The starting design was an antibody Fv set against a mostly helical patch of a DUF4286 domain-containing protein from Bacteroidota.

Target: MSEHIYNVTVVVNPVIEERWLKWMRKEHIPNVMETGLFLSFVFTQVFPEQEQDHPSYSIQYRAADLESIKLYMQMYADGLREQSSKAWGEHALAFRTVLEVLDENE

Starting design: VH: EVQLVQSGAEVKKPGSSVKVSCKASGYTFTDYHMHWVRQAPGQGLEWIGEILAVADYKKYNQKFKDRATLTVDKSTSTAYMELSSLRSEDTAVYYCARAAGILHPGSFGVWGQGTLVTVSS VL: DIQMTQSPSSVSASVGDRVTITCKASQSIYNMLAWYQQKPGKSPKLLIYKVGNLESGVPSRFSDSGSGTDFTLTISSLQPEDFATYFCQQSYLRPLTFGGGTKVEIK

Modelled complex:
């Protein structure tokens, strides 16, 4: 089974950015990891080629297989997304993709 | 009322197997992680593994992966933990525990009464 | 694996005392900590999870604090029914792991 990545890109209103970063690192990302469906995460800032009004961030959650991501989406994603929506509303808009790891060094 | 009722105490010889049952009631059995935890006499708590019945999701503490088997019977809302190749150090109270919530799968909100497994020659 | 180190191993206190129990993780677990109470011959009972979330029916004299690696459970005014062993547990990563326990004895 090949590893997969659940990638979430979030466009954040600058007004709430600092509070959102704290919440992501202290609560939301750990809540996702608590599901036991992901091995690790990488939390990054996106630097786009063209300047944008709102900063963007990416969280890549690595899973052991695609089935782990499917189970996450079935059981947890809606509930965790609702927590985000309740906290931030339209100020944090997320885009999600599922990636298969085809190769990596080492 | 959420309840977890476990099977009775067992006395086993080294090298044998034991299968502990945990009958759940009062909640949607398939939607919560079920955990297994043991406690040797006078000792701390040790996580064995977990199962989520809605999917074929199981995760084991590596210490037990070769000897522990977690299963469920959805029709009776019953979880099972089987431990093989028993040794005297496997003497412990074995607990099932339901996750604290659907969105809190790593905390143990409801516990069974425990099953004493004694392994002696 | 994330090791949880709990201290003290035991404490003796009087009714009305403030009791503090500490728990240290070998790496950051953010706020992903739970506390359990276990009375002799009984199953553990969840008190608090994810720092600050009291389980239903748990008296308000129980509180916790901490983030990262260092955590504290506090009983603000010890009652006779609080005689028990207390365990911390990290919920951040598998395998899920527990502290060694703290036995609270009432004088």
């Amino acid at each position: 089974m090949s590893e997969h990545i659940y990638n979430v890109t979030v466009v954040v209103n600058p007004v709430i950015e600092e509070r959102w970063l704290k919440w992501m690192r202290k609560e939301h990302i750990p809540n996702v990891m608590e599901t036991g469906l992901f091995l690790s995460f990488v939390f990054t800032q996106v630097f786009p080629e063209q300047e944008q009004d709102h900063p963007s961030y990416s969280i890549q959650y690595r899973a052991a297989d695609l089935e782990s991501i499917k189970l996450y989406m079935q059981m947890y994603a809606d509930g965790l997304r609702e927590q985000s929506s309740k906290a931030w509303g339209e100020h944090a808009l997320a885009f999600r993709t599922v990636l298969e790891v085809l190769d990596e060094n080492e | 009322e959420v309840q977890l009722v476990q099977s009775g105490a067992e006395v086993k010889k080294p090298g044998s197997s034991v299968k502990v049952s945990c009958k759940a009631s009062g909640y949607t059995f398939t939607d919560y992680h079920m955990h297994w935890v043991r406690q040797a006499p006078g000792q701390g708590l040790e996580w064995i593994g977990e199962i989520l019945a809605v999917a074929d999701y199981k995760k084991y503490n590596q210490k037990f992966k070769d000897r522990a088997t977690l299963t469920v019977d959805k029709s009776t809302s019953t979880a099972y933990m089987e431990l093989s190749s028993l040794r005297s150090e496997d003497t412990a109270v074995y607990y099932c525990a339901r996750a604290a919530g659907i969105l809190h799968p790593g905390s143990f909100g409801v516990w069974g009464q425990g099953t004493l497994v004694t392994v002696s020659s | 694996d994330i090791q949880m180190t709990q201290s003290p191993s035991s404490v003796s206190a009087s009714v009305g005392d403030r009791v503090t129990i500490t728990c240290k993780a070998s790496q950051s677990i953010y706020n992903m900590l739970a506390w359990y109470q276990q009375k002799p011959g009984k199953s553990p009972k969840l008190l608090i999870y994810k720092v600050g979330n009291l389980e239903s029916g748990v008296p308000s004299r129980f509180s916790d604090s901490g983030s990262g690696t260092d955590f504290t459970l506090t009983i603000s005014s010890l009652q006779p029914e609080d005689f028990a062993t207390y365990f911390c547990q990290q919920s951040y990563l598998r395998p899920l792991t527990f502290g060694g326990g703290t036995k609270v004895e009432i004088k």

All structures and outcomes here were computed, not measured. Numbering runs sequentially along the target, the heavy chain (HC) and the light chain (LC).

Target E34 sat at the centre, forming a salt bridge with LC K50 and hydrogen bonds involving backbone atoms with HC G106 and LC R94. On one side, LC Y30, M32 and Y92 surrounded target P30. On the other, the HC loops covered target L71, M75 and Y76, while HC Y57 and K59 hydrogen-bonded to the backbone of target G36.

## Candidate 1

HC L103Y with LC M32W/Y92E/R94S ranked far worse than the starting baseline. No reliable pose emerged, so the new contacts were unknown. The mutations enlarged the side chains facing target Y76 and P30, put a charge beside target M33 and removed the arginine that held the target E34 backbone. Any of these could have been responsible.

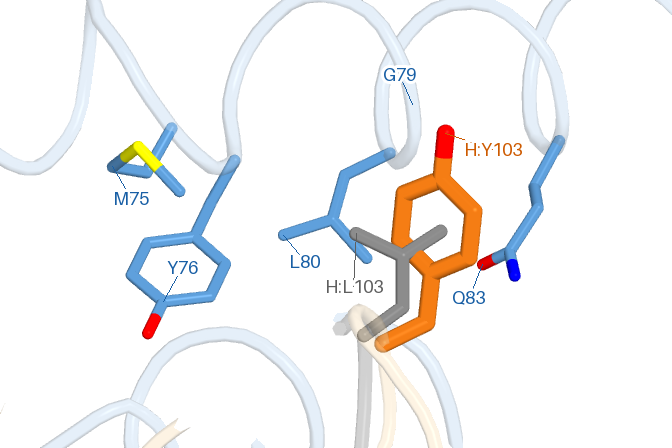
HC L103Y laid onto the baseline pose, with the old side chain gray, the new one orange and target residues, including Y76, G79 and Q83, blue. Each close-up shows one of several predicted models, with close polar atoms joined by dashes; only those that persist from model to model count as bonds in the text.

## Candidate 2

On its own, LC Y92R ranked far worse. The CDR-L3 tyrosine had rested against target P30 and M33, whereas the arginine variant could not be placed with confidence. That nonpolar surface probably suited a ring better than a flexible, charged side chain.

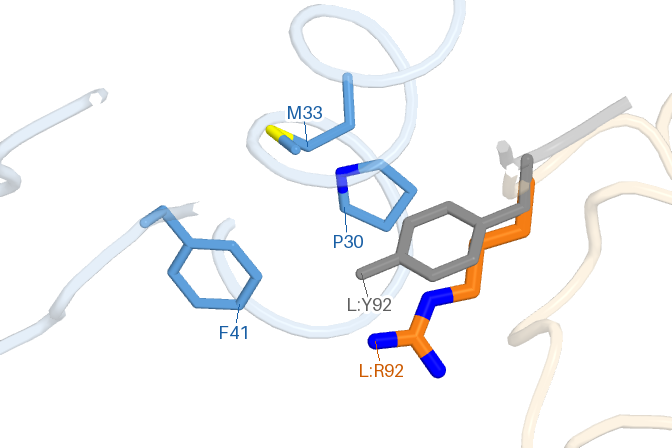
LC Y92R beside target P30, M33 and F41.

## Candidate 3

Combining HC A55I/L103Y/P105I with LC N31W gave a far worse rank and no dependable pose. HC A55 had touched target L71, HC L103 and P105 had shared target Y76, and LC N31 had grazed target K26. Added bulk or loss of the proline's rigidity may have spoiled the fit.

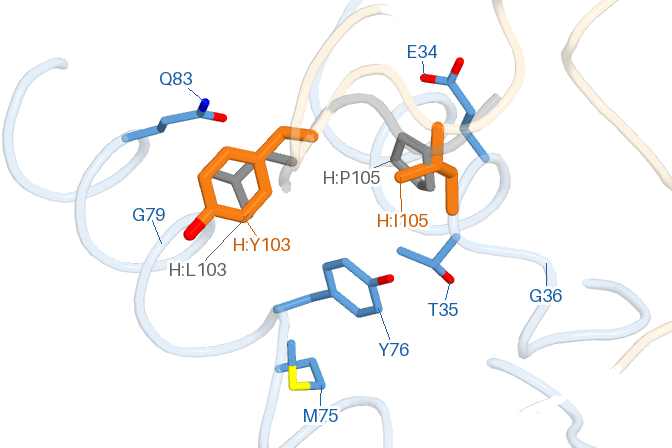
HC L103Y/P105I near target E34, T35, Y76 and G79.

## Candidate 4

HC V54E with LC I29V/M32L/E55Q left the rank essentially unchanged and was not kept. The new HC glutamate still lay against target M75, and the LC leucine took over methionine's contacts with target P30 and E34. LC positions 29 and 55 stayed out of the interface. Contacts gained elsewhere, such as LC S91 with target E34, brought no net benefit.

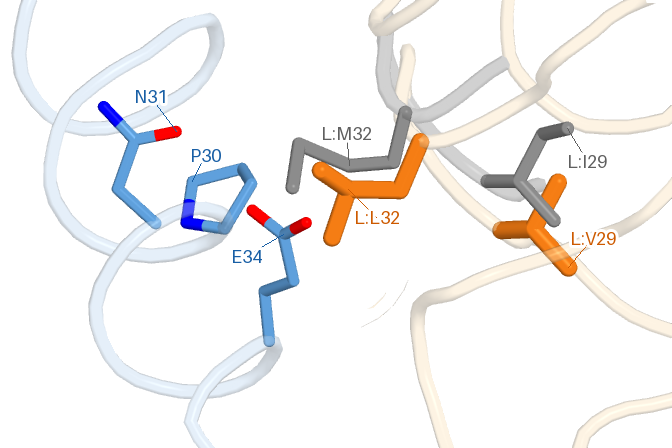
LC M32L/I29V with target P30, N31 and E34.

## Candidate 5

With HC D31Y/Y57L/H104F/P105Q, the design ranked far worse and its placement became uncertain. HC D31 and H104 had been marginal, but Y57 and P105 were well engaged, making them the likelier suspects. Leucine, for instance, lacks the hydroxyl that could hold the target G36 backbone.

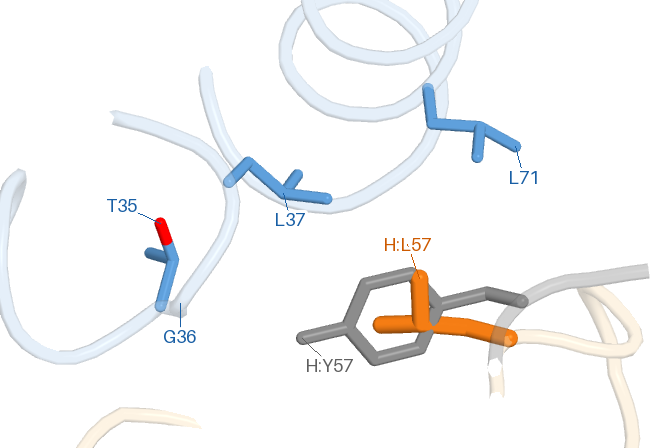
HC Y57L beside target G36, L37 and L71.

## Candidate 6

HC L52Q/G106Y plus LC N31Q ranked far worse, again without a trustworthy pose. HC L52 had offered target L71 a nonpolar partner, and the HC G106 backbone had bonded to target E34. A tyrosine may not have fitted so close to the target, though its effect was not isolated.

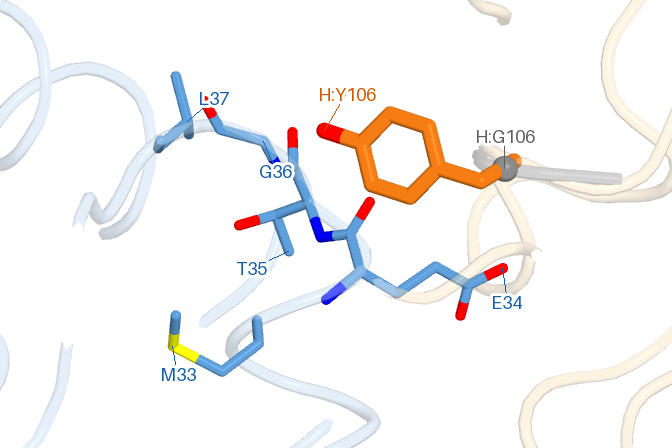
HC G106Y laid onto the baseline pose, near target M33, E34 and T35.

## Candidate 7

The next set, HC Y57L/G106R with LC Y30D, ranked far worse. It replaced the same glycine and removed rings that had covered target L37 and L71 on one flank and target R25 and P30 on the other. With no credible pose, these losses could not be told apart.

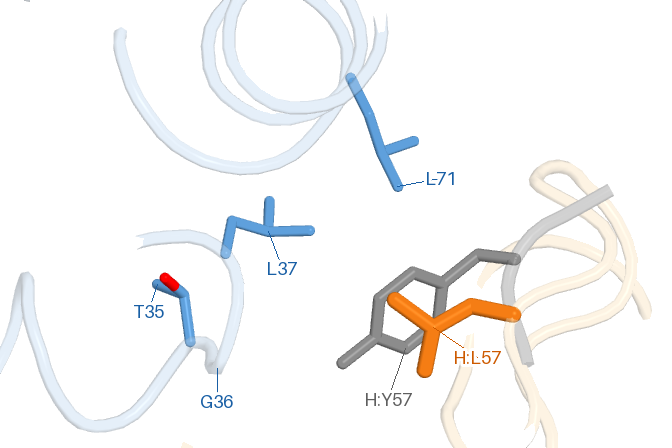
HC Y57L with target T35, G36, L37 and L71.

## Candidate 8

HC H104R/G106K with LC M32I/R94Q also ranked far worse, this time in a shifted pose. HC K106 reached the target T35 backbone but lost glycine's hydrogen bond to target E34, and LC Q94 lost arginine's bond to that residue too. LC I32 added contact with target M33, while HC R104 found no steady partner. The new contacts apparently could not make up for the disrupted centre.

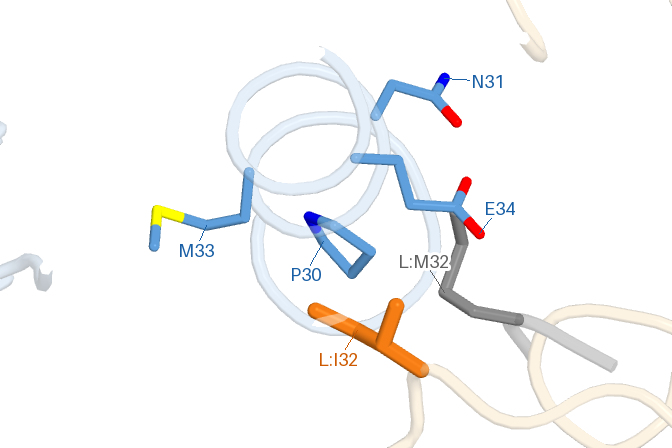
LC M32I against target P30, M33 and E34.

## Candidate 9

LC I29V alone ranked level with the baseline, which remained the starting design. Neither side chain at this CDR-L1 position consistently reached the target. HC P105 lost contact with target T35, at no evident cost.

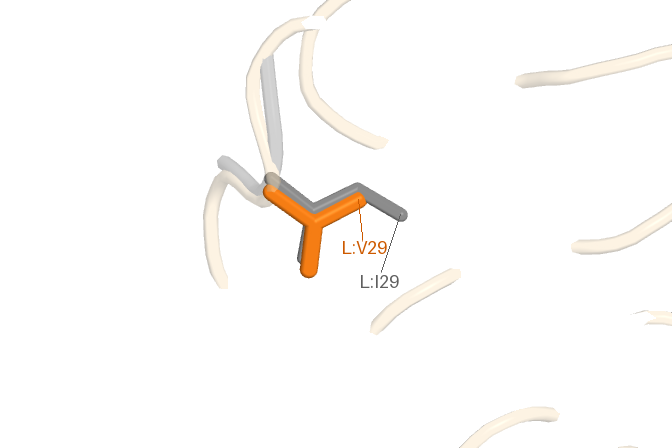
LC I29V, with no target residue near enough to draw.

## Candidate 10

HC H33I ranked better and became the baseline. The CDR-H1 histidine had hydrogen-bonded to target Y76, whereas isoleucine only brushed target M75 and Y76. HC L52 switched from target L71 to M75, LC R94 gained contact with target G36, and HC Y57 lost its hydrogen bond. These changes did not clearly explain the gain, although a nonpolar residue may have better suited this fairly hydrophobic neighbourhood.

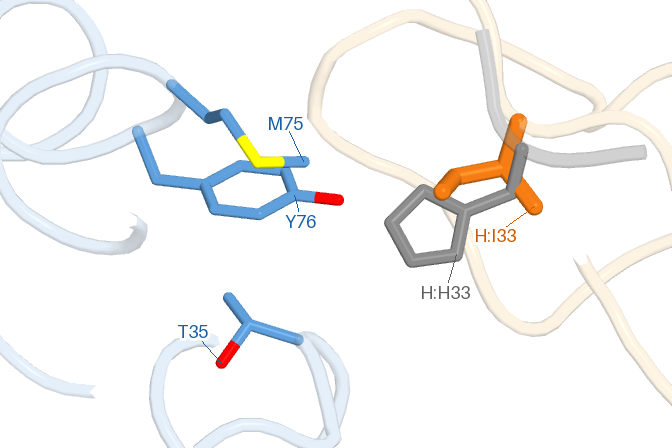
HC H33I near target T35, M75 and Y76.

## Candidate 11

Adding HC V54K/D56N and LC Y92F produced a better rank, and all three were carried forward. LC F92 kept the contact with target M33, suggesting that the hydroxyl was dispensable. HC K54, like the valine before it, only skimmed target Q74, and HC N56 came lightly against target L71. CDR-H2 also became more positive, but no single cause stood out.

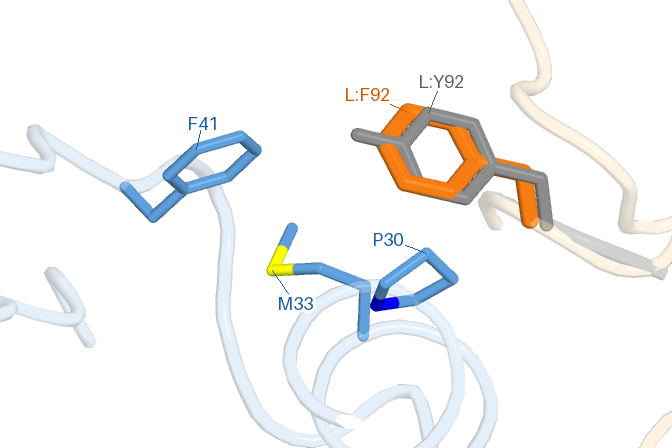
LC Y92F beside target P30, M33 and F41.

## Candidate 12

HC K59R with LC Y30W/M32Q/F92L ranked worse and was dropped. The contacts offered little explanation. HC R59 still bonded to target G36, LC W30 still covered target P30 and F41, and LC L92 still met target M33. LC Q32 even added hydrogen bonds to target P30 and N31, which perhaps failed to repay the cost of burying an amide.

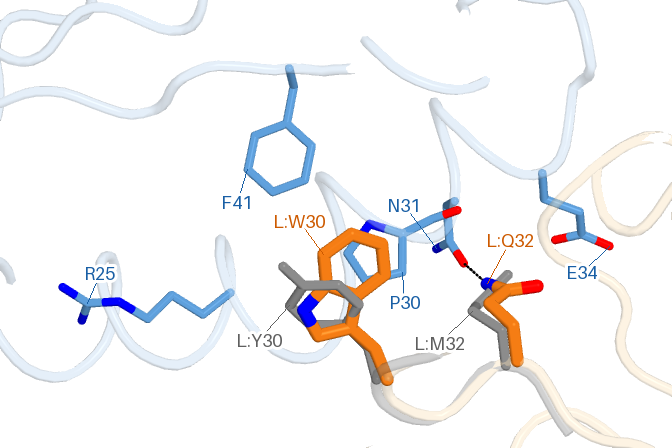
LC M32Q/Y30W with target P30, N31, E34 and F41.

## Candidate 13

With HC I102V/F108L and LC M32G/E55Q, the design ranked better, giving a new baseline. LC G32 gave up methionine's contacts with target P30 and E34, while LC K50 now lay against target E34 as well as pairing with its charge. Removing the methionine may have made room for that lysine. However, the other mutations could have acted indirectly: HC V102 remained at the fringe of target Y76, and HC L108 and LC Q55 made no lasting contact.

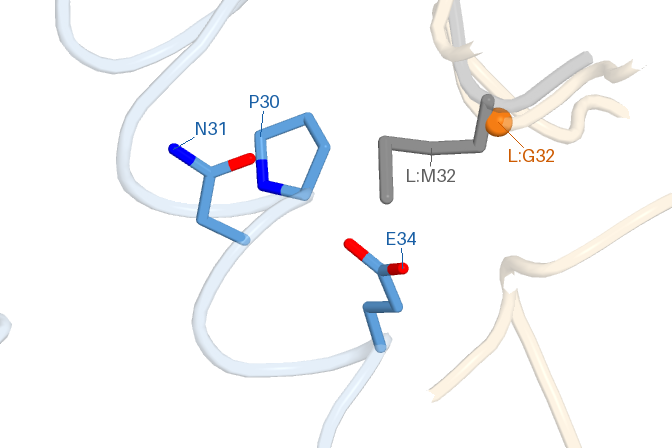
LC M32G opposite target P30, N31 and E34.

## Candidate 14

LC R94K ranked worse and was not retained. Arginine had bonded to the target E34 backbone and rested on target G36, but lysine made only glancing contact there. Since the charge was preserved, the reach and hydrogen-bonding geometry of the guanidinium group probably mattered.

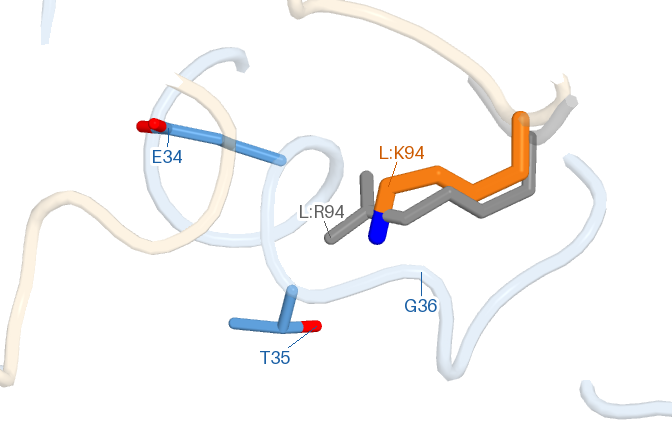
LC R94K beside target E34, T35 and G36.

## Candidate 15

The single mutation HC G106L ranked far worse. Glycine's backbone had bonded to target E34, and with leucine no convincing pose was found. Every candidate that replaced this residue ranked far worse, suggesting that CDR-H3 needed either glycine's small size or its backbone freedom.

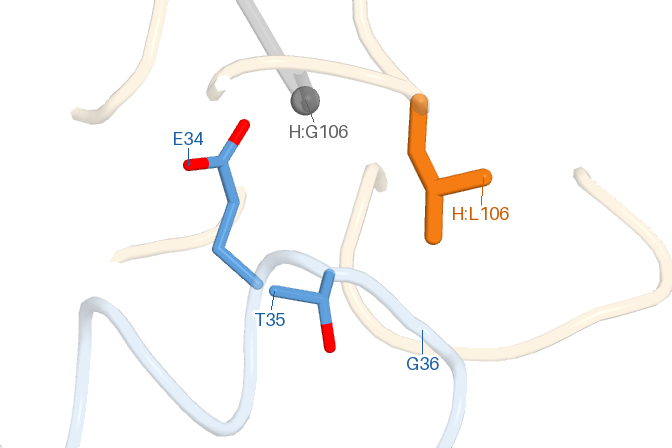
HC G106L next to target E34, T35 and G36.

## What the predictions favored

Candidate 13 was the best overall, ranking far better than the start with a confidently predicted interface. It carried HC H33I/V54K/D56N/I102V/F108L and LC M32G/E55Q/Y92F.

Final design: VH: EVQLVQSGAEVKKPGSSVKVSCKASGYTFTDYIMHWVRQAPGQGLEWIGEILAKANYKKYNQKFKDRATLTVDKSTSTAYMELSSLRSEDTAVYYCARAAGVLHPGSLGVWGQGTLVTVSS VL: DIQMTQSPSSVSASVGDRVTITCKASQSIYNGLAWYQQKPGKSPKLLIYKVGNLQSGVPSRFSDSGSGTDFTLTISSLQPEDFATYFCQQSFLRPLTFGGGTKVEIK

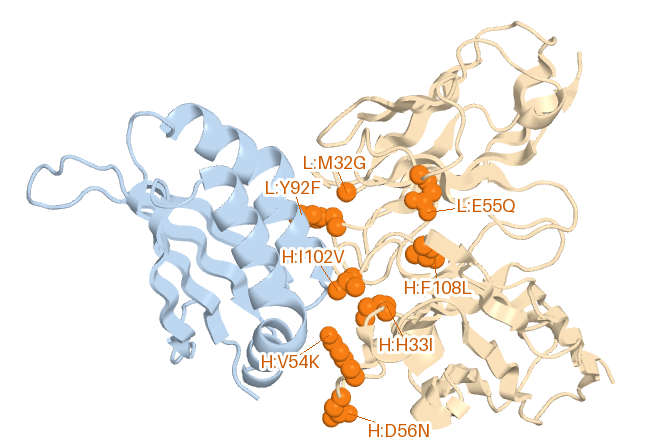
The final complex, with the target pale blue, the binder pale orange and side chains that differ from the start as orange spheres.

The predictions favored a binder organised around target E34, with lysine at LC 50 for the salt bridge, arginine at LC 94 for the target backbone and glycine at HC 106 for a close approach. On one flank, the best design kept aromatic rings at LC 30 and 92, over target P30, F41 and M33. On the other, HC L52, A55 and Y57 covered the nonpolar patch of target L37, L71 and M75, HC K59 held the target G36 backbone, and HC L103 and P105 lay along the target helix bearing Y76. Isoleucine was preferred to histidine at HC 33, and LC 32 needed no side chain in the final context.

The clearest things to avoid were bulk at HC 106, charge at LC 92 and lysine in place of LC R94. Replacing HC Y57, L103 or P105 also looked risky, although those mutations were only tried in combination. Extra hydrogen bonds alone were a poor guide to predicted binding.